Redesigning a minibinder for an SCP2 domain-containing protein

An arginine on a loop, with a lysine on a nearby strand, marks one part of this site on an SCP2 domain-containing protein from the Terrabacteria group. The rest is helical and largely hydrophobic.

Target sequence: MKLGSLEYLREVARRSNSDKQYRALAKGQYETYTLVLEPQPEKGVKEPIIVGFDCQDGEYVEVWEGSRPTLFTISAPYGIWVEVLRGKLGATKAITMRMLKVQGPFLQLLKGANRVLRWVEILQSIPTEFDGDYARYDIAA

Starting binder: SPSRLRRRIAAKRAVIAYLKALNARVIEIMMRLLRRAEETGDPDEKRALERRARELDKIWNYISRQLDRAERELERLEREMAQ

Nothing here has been tested at the bench: structures and effects on binding alike are a model's predictions.

The binder meets the site with helix 1 (interface positions from 20 to 34) and helix 2 (from 50 to 71). It is 83 residues long, so every residue numbered above that belongs to the target. All edits are to the binder, and each mutant is made from and compared with the running best, initially the starting design.

Mutant 1. Q: Leu67, on helix 2, rests against the target's Arg98. What does Leu67 to Arg do? A: The predicted effect is strongly negative, and the edit is dropped. The model finds no reliable placement for the binder. A positive charge beside Arg98 probably repels it and competes for the binder's nearby acidic side chains.

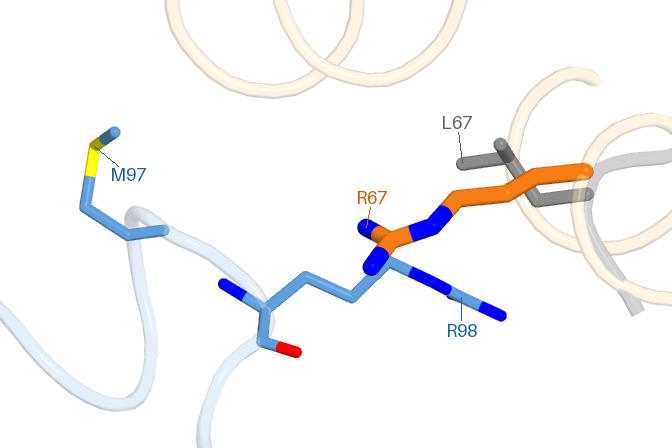
Leu67 to Arg, overlaid on the earlier pose near Met97 and Arg98, with the old side chain gray, the new one orange and target residues blue. Throughout, dashed lines are the polar contacts of just the one model drawn; the text counts only contacts that most of the models share.

Mutant 2. Q: Ile27, on helix 1, nestles among the target's Thr96, Phe106 and Leu110. How does Ile27 to Tyr fare? A: It has a large negative predicted effect and is discarded. The binding mode becomes uncertain, perhaps because a rigid ring with a polar tip cannot fit where a compact aliphatic side chain sits.

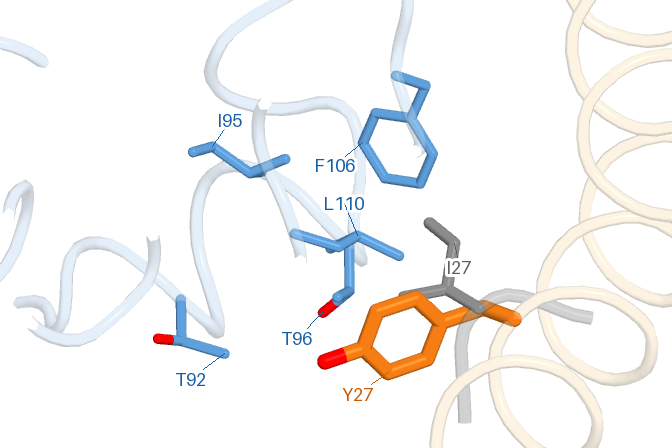
Ile27 to Tyr, with target Thr92, Ile95, Thr96, Phe106 and Leu110.

Mutant 3. Q: Met31 lies against the target's Thr92 and Leu110, while Asn61 has no lasting contact. What follows from Met31 to Glu with Asn61 to Asp? A: The predicted effect is about neutral, so the running best stands. Glu31 keeps Leu110 but leaves Thr92, Asp61 stays clear of the target, and Ala53 settles against Leu107. Position 31 may be exposed enough for a charged tip to reach water.

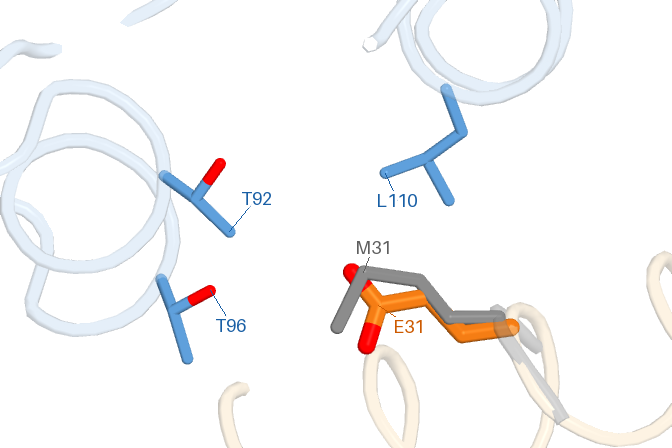
Met31 to Glu, with target Thr92, Thr96 and Leu110.

Mutant 4. Q: Arg54 leans on the target's Leu107, and Glu71 forms salt bridges with Arg98 and Lys101. What happens with Arg54 to His plus Glu71 to Met? A: The predicted effect is heavily negative, and neither edit is kept. No trustworthy complex emerges. Methionine cannot pair with a positive charge, which is a likely cause, though His54 may contribute.

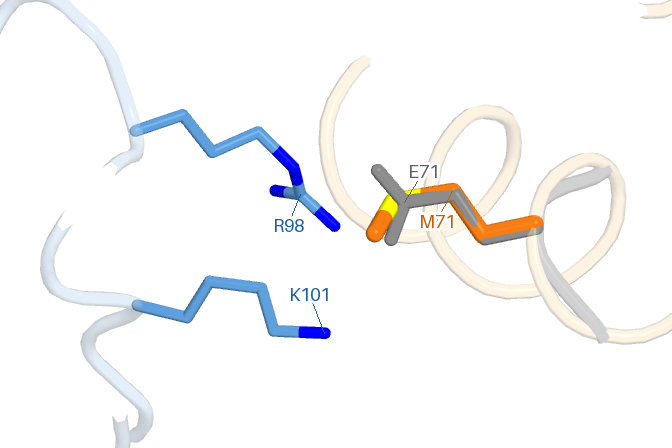
Glu71 to Met, overlaid on the earlier pose beside target Arg98 and Lys101.

Mutant 5. Q: Leu67 contacts the target's Arg98, and Glu71 pairs with both Arg98 and Lys101. What comes of Leu67 to Tyr and Glu71 to Trp? A: The pair is rejected, with a strongly negative predicted effect. The model cannot seat the binder with confidence. Aromatic rings can stack against cations, but here they may crowd the loop while giving up a complementary charge.

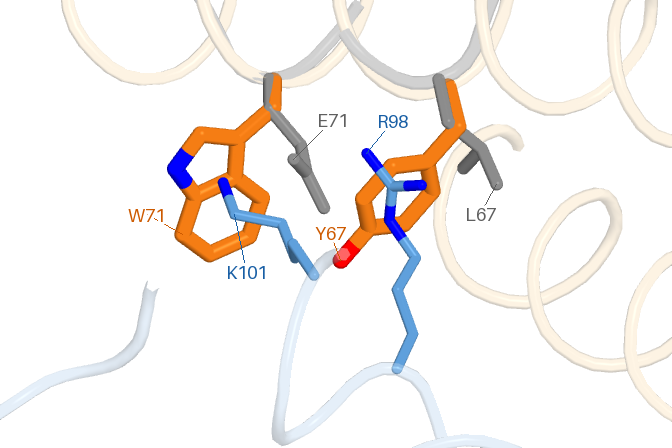
Glu71 to Trp and Leu67 to Tyr, overlaid on the earlier pose beside target Arg98 and Lys101.

Mutant 6. Q: Trp60, on helix 2, lies against the target's Phe106. What is the result of Trp60 to Ile? A: A large negative effect is predicted, and Trp60 stays. Ile60 still touches Phe106, but Ile27 on the other helix loses Leu110. A side chain branched close to the backbone may shift the packing, although the contacts hardly explain so large a drop.

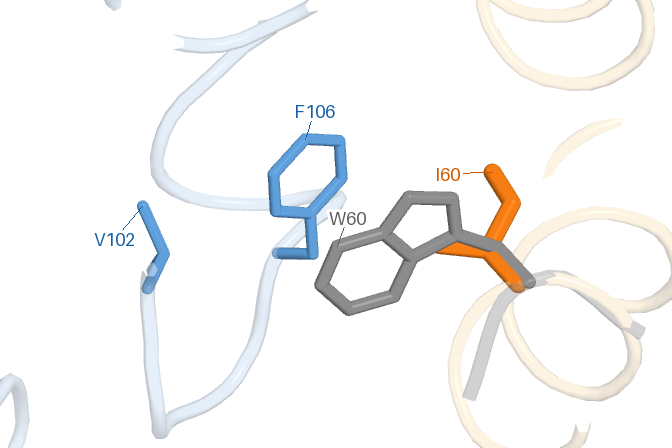
Trp60 to Ile, with target Val102 and Phe106.

Mutant 7. Q: Asp57 sits against the target's Leu107. How does the binder respond to Asp57 to Ala? A: The predicted effect is negative, so the edit is set aside. Ala57 only grazes Leu107, and a new contact from Ala53 to that leucine does not compensate. Alanine seems too short, and it has no polar group to offer the neighboring target backbone.

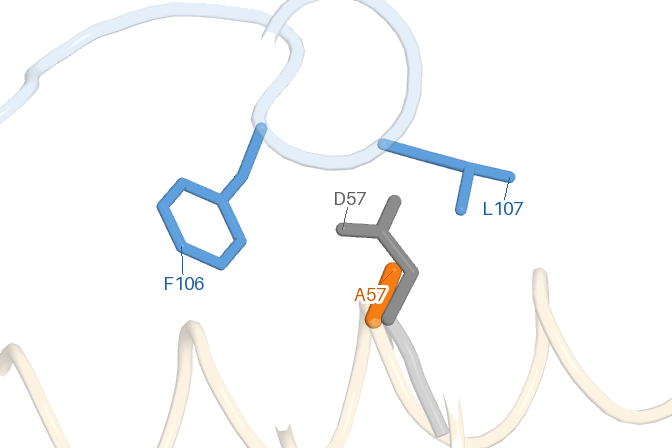
Asp57 to Ala, with target Phe106 and Leu107.

Mutant 8. Q: Ala24 meets the target's Thr96, and Ala53 just brushes Leu107. What do Ala24 to Leu and Ala53 to Val do together? A: Their predicted effect is sharply negative, and both are dropped. Leu24 contacts Met97 instead of Thr96, and Val53 reaches Leu107, while Ile27 loses Leu110 and Arg54 loses Leu107. Extra bulk at 24 could displace helix 1, but the edits are not tested separately.

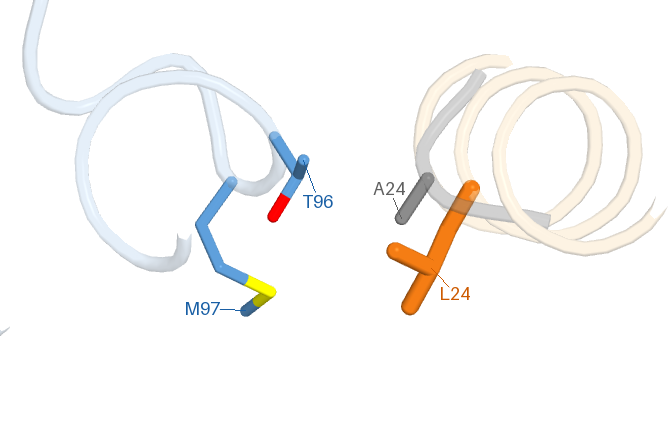
Ala24 to Leu, with target Thr96 and Met97.

Mutant 9. Q: Arg54 touches the target's Leu107, and Glu71 bridges to Arg98 and Lys101. What about Arg54 to Pro with Glu71 to His? A: The predicted effect is strongly negative, leaving the running best unchanged. The pose is unreliable. Either edit could be responsible, since proline interrupts a helix's backbone hydrogen bonds and histidine lacks the negative charge.

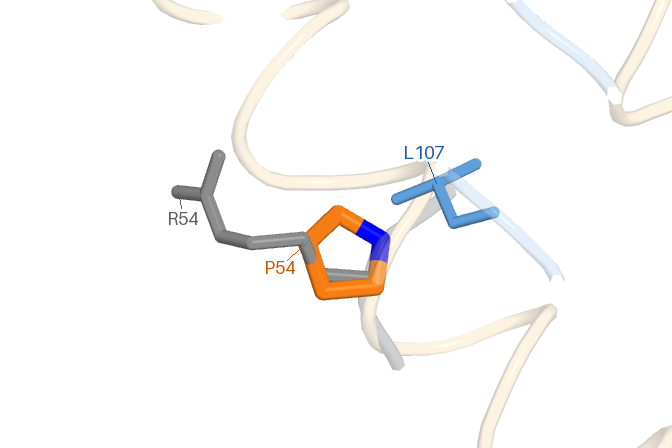
Arg54 to Pro, with target Leu107.

Mutant 10. Q: Arg54 rests on the target's Leu107 and Trp60 on Phe106. Where do Arg54 to Gln and Trp60 to Glu lead? A: The predicted effect is positive, and this mutant becomes the running best. Gln54 and Glu60 keep those same partners, and Ser64 gains a hydrogen bond to Arg98. Both edits make the binder less positive, which may suit a site bearing arginine and lysines.

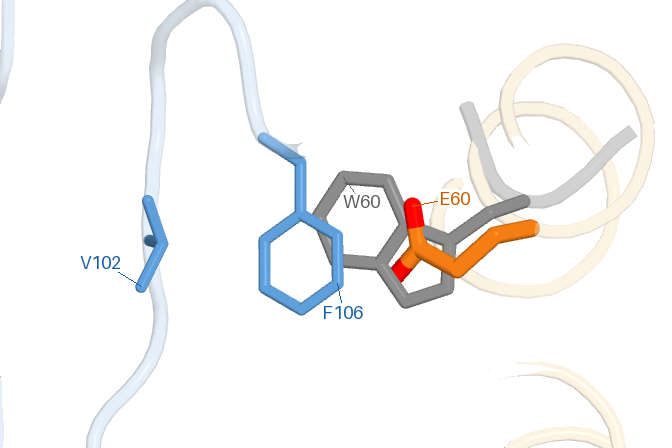
Trp60 to Glu, with target Val102 and Phe106.

Mutant 11. Q: Gln54 contacts the target's Leu107, and Glu71 still pairs with Arg98 and Lys101. What follows from Gln54 to Ala and Glu71 to Arg? A: The predicted effect is large and negative, and neither is retained. Ala54 scarcely reaches Leu107, and Arg71 holds no target residue. Arg98 now forms a salt bridge with Glu60 and leaves Leu67 and Asp68, suggesting that the reversed charge drives it away from this end of helix 2.

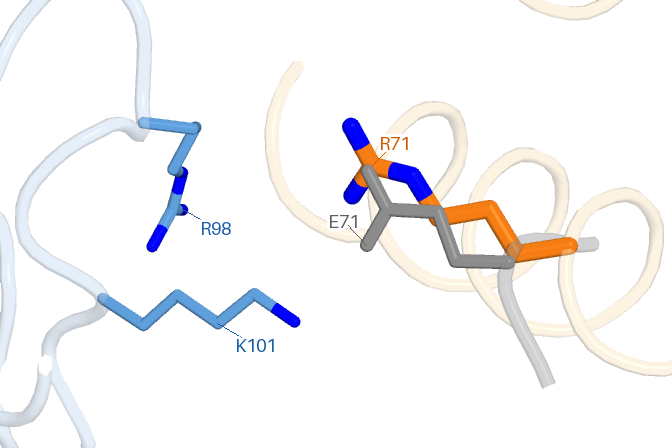
Glu71 to Arg, with target Arg98 and Lys101.

Mutant 12. Q: Asn23 skims the target's Arg98, and Glu60 lies on Phe106. How do Asn23 to Ser and Glu60 to Trp fare? A: The predicted effect is essentially nil, so Asn23 and Glu60 remain. Ser23 makes no stable contact, and Trp60 meets Phe106 as before. Restoring tryptophan at no clear cost hints that Gln54 matters in the gain of mutant 10, though Ser23 clouds the comparison.

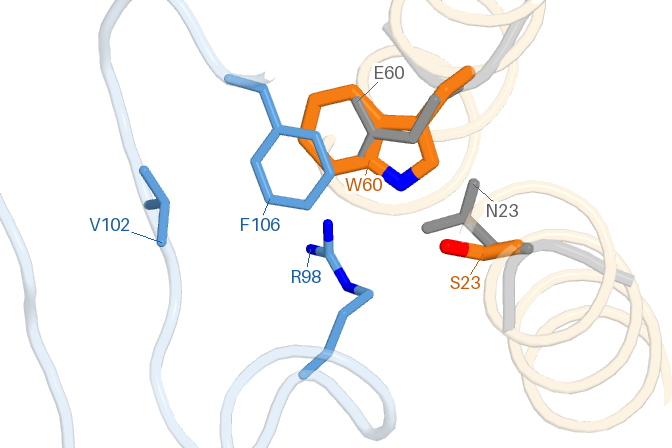
Glu60 to Trp and Asn23 to Ser, with target Arg98, Val102 and Phe106.

Mutant 13. Q: Ile27 contacts the target's Thr96, Phe106 and Leu110; Leu34 contacts Leu107, Leu110 and Lys111; Gln54 meets Leu107; and Leu67 meets Arg98. What results from Ile27 to Tyr, Leu34 to Tyr, Gln54 to Leu and Leu67 to Val? A: The set has a strongly negative predicted effect and is discarded. No dependable pose is found. Tyr27 does the same alone in mutant 2, so little can be learned about the other edits.

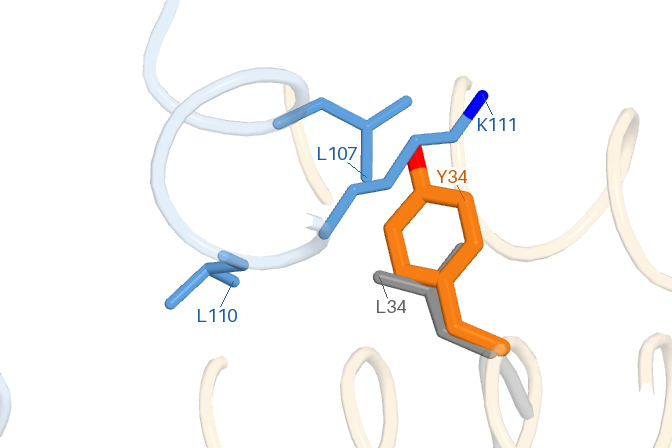
Leu34 to Tyr, overlaid on the earlier pose near target Leu107, Leu110 and Lys111.

Mutant 14. Q: Ala53 is at the very edge of contact with the target's Leu107. What does Ala53 to Leu do? A: Its predicted effect is positive, making this the running best. Leu53 packs against Leu107 as Gln54 slips away from it. Leucine favors helices and probably buries more of this hydrophobic surface. Valine also reaches Leu107 in mutant 8, but it is less suited to a helix and comes with Leu24.

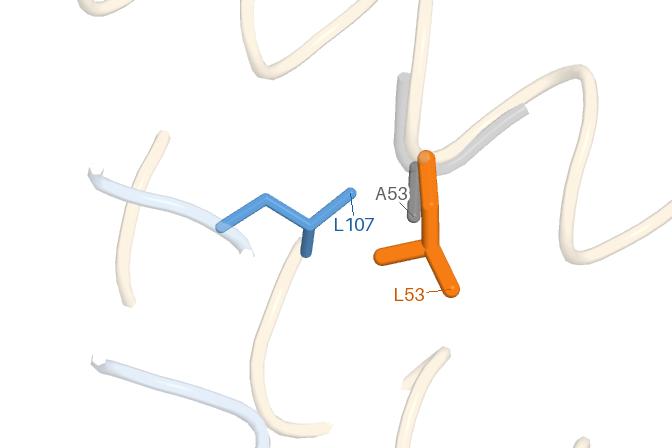
Ala53 to Leu, with target Leu107.

Mutant 15. Q: On helix 1, Asn23 grazes the target's Arg98, Ile27 meets Thr96, Phe106 and Leu110, Glu28 brushes Thr96, and Met31 touches Thr92 and Leu110. What comes of Asn23 to Arg, Ile27 to Val, Glu28 to Ile and Met31 to Ile? A: Together they have a positive predicted effect, and all enter the running best. Arg23 hydrogen-bonds to the backbone of Ile95 and Thr96 and lies along Arg98 despite their like charges. Val27 keeps Thr96 and Phe106, Ile28 packs against Thr96, Ile31 keeps Leu110, and Met30 gains Phe106. Backbone bonding and closer packing may outweigh the repulsion, but no single edit can be credited.

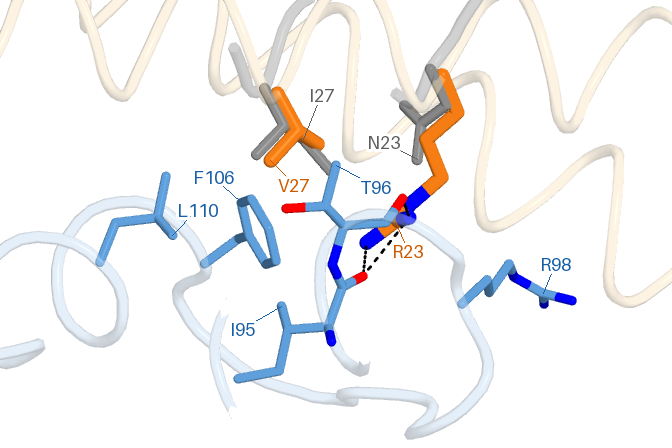
Ile27 to Val and Asn23 to Arg, with target Ile95, Thr96, Arg98, Phe106 and Leu110.

Mutant 16. Q: Lys20 now has no lasting contact, Glu50 forms a salt bridge with the target's Lys111, Leu53 rests on Leu107, and Glu71 pairs with Arg98 and Lys101. What happens with Lys20 to Val, Glu50 to Asp, Leu53 to Phe and Glu71 to Leu? A: The predicted effect is heavily negative, and none is kept. The binder's placement is uncertain. Losing Glu71 fits the earlier pattern, though the shorter acid at 50 or the ring at 53 could also hurt.

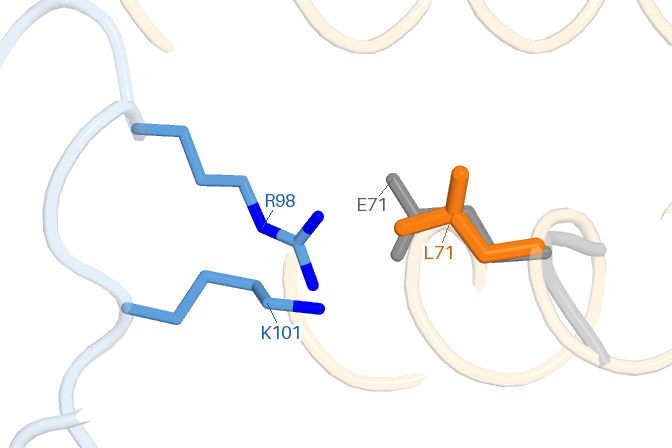
Glu71 to Leu, overlaid on the earlier pose beside target Arg98 and Lys101.

Mutant 17. Q: Ile31 touches the target's Leu110 and Glu60 touches Phe106, while Glu50 pairs with Lys111 and Asp68 with Arg98. What do Ile31 to Met, Glu50 to Asp, Glu60 to Lys and Asp68 to Tyr produce? A: A large negative effect is predicted, and the running best holds. Met31 regains Thr92, Lys60 stays on Phe106 and Ala24 reaches Met97, but Asp50 and Tyr68 disengage. Arg23 loses its backbone hydrogen bond to Ile95 and Asp57 loses one to Leu107, which Leu34 also leaves. Broken salt bridges and added positive charge probably loosen the interface.

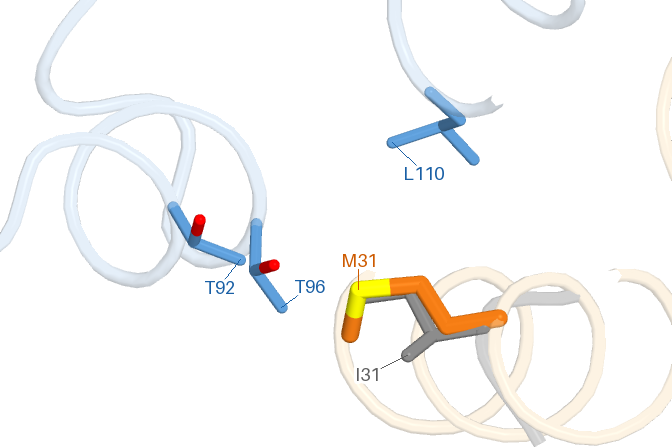
Ile31 to Met, with target Thr92, Thr96 and Leu110.

Mutant 18. Q: Gln54 is now only marginally in touch with the target's Leu107, and Glu71 bridges to Arg98 and Lys101. How do Gln54 to Trp and Glu71 to Gln fare? A: The predicted effect is negative, and both are dropped. Trp54 comes no more than marginally into contact with Leu107, and Gln71 loses hold of the target. Because glutamine nearly matches glutamate in shape, the missing charge is the likely cause.

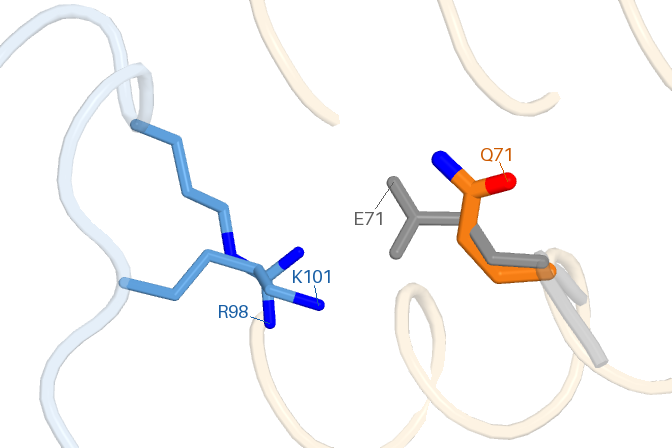
Glu71 to Gln, with target Arg98 and Lys101.

The best design overall is mutant 15, which carries Arg23, Val27, Ile28, Ile31, Leu53, Gln54 and Glu60. Its predicted effect relative to the start is strongly positive, and its interface is modelled with confidence.

Final binder: SPSRLRRRIAAKRAVIAYLKALRARVVIIMIRLLRRAEETGDPDEKRALERRLQELDKIENYISRQLDRAERELERLEREMAQ

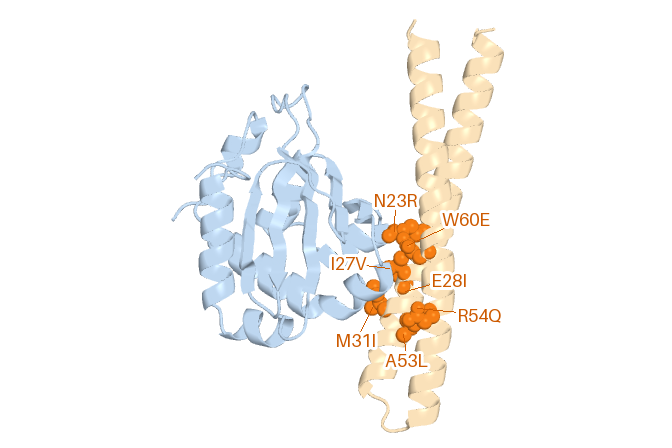
The whole final complex, with the target pale blue, the binder pale orange and side chains that differ from the start as orange spheres.

For the target's Thr96, Phe106, Leu107 and Leu110, the predictions favor nonaromatic hydrophobic side chains: Val27, Ile28, Met30, Ile31 and Leu34 on helix 1, and Leu53 on helix 2. Asp57 and Arg23 add hydrogen bonds to the target's backbone. Position 31 appears tolerant, and position 60 can meet Phe106 with either glutamate or tryptophan.

Around that core they favor acids facing the target's basic residues: Glu71 for Arg98 and Lys101, Asp68 for Arg98 with Leu67 alongside, and Glu50, with its longer reach, for Lys111. Every mutant that replaces Glu71 fares worse, though each also carries other edits.

The predictions argue against arginine at 67, tyrosine at 27, isoleucine at 60 and alanine at 57, each tested alone. Less directly, they also discourage extra bulk at 24, proline within helix 2 and any loss of the acids facing Arg98.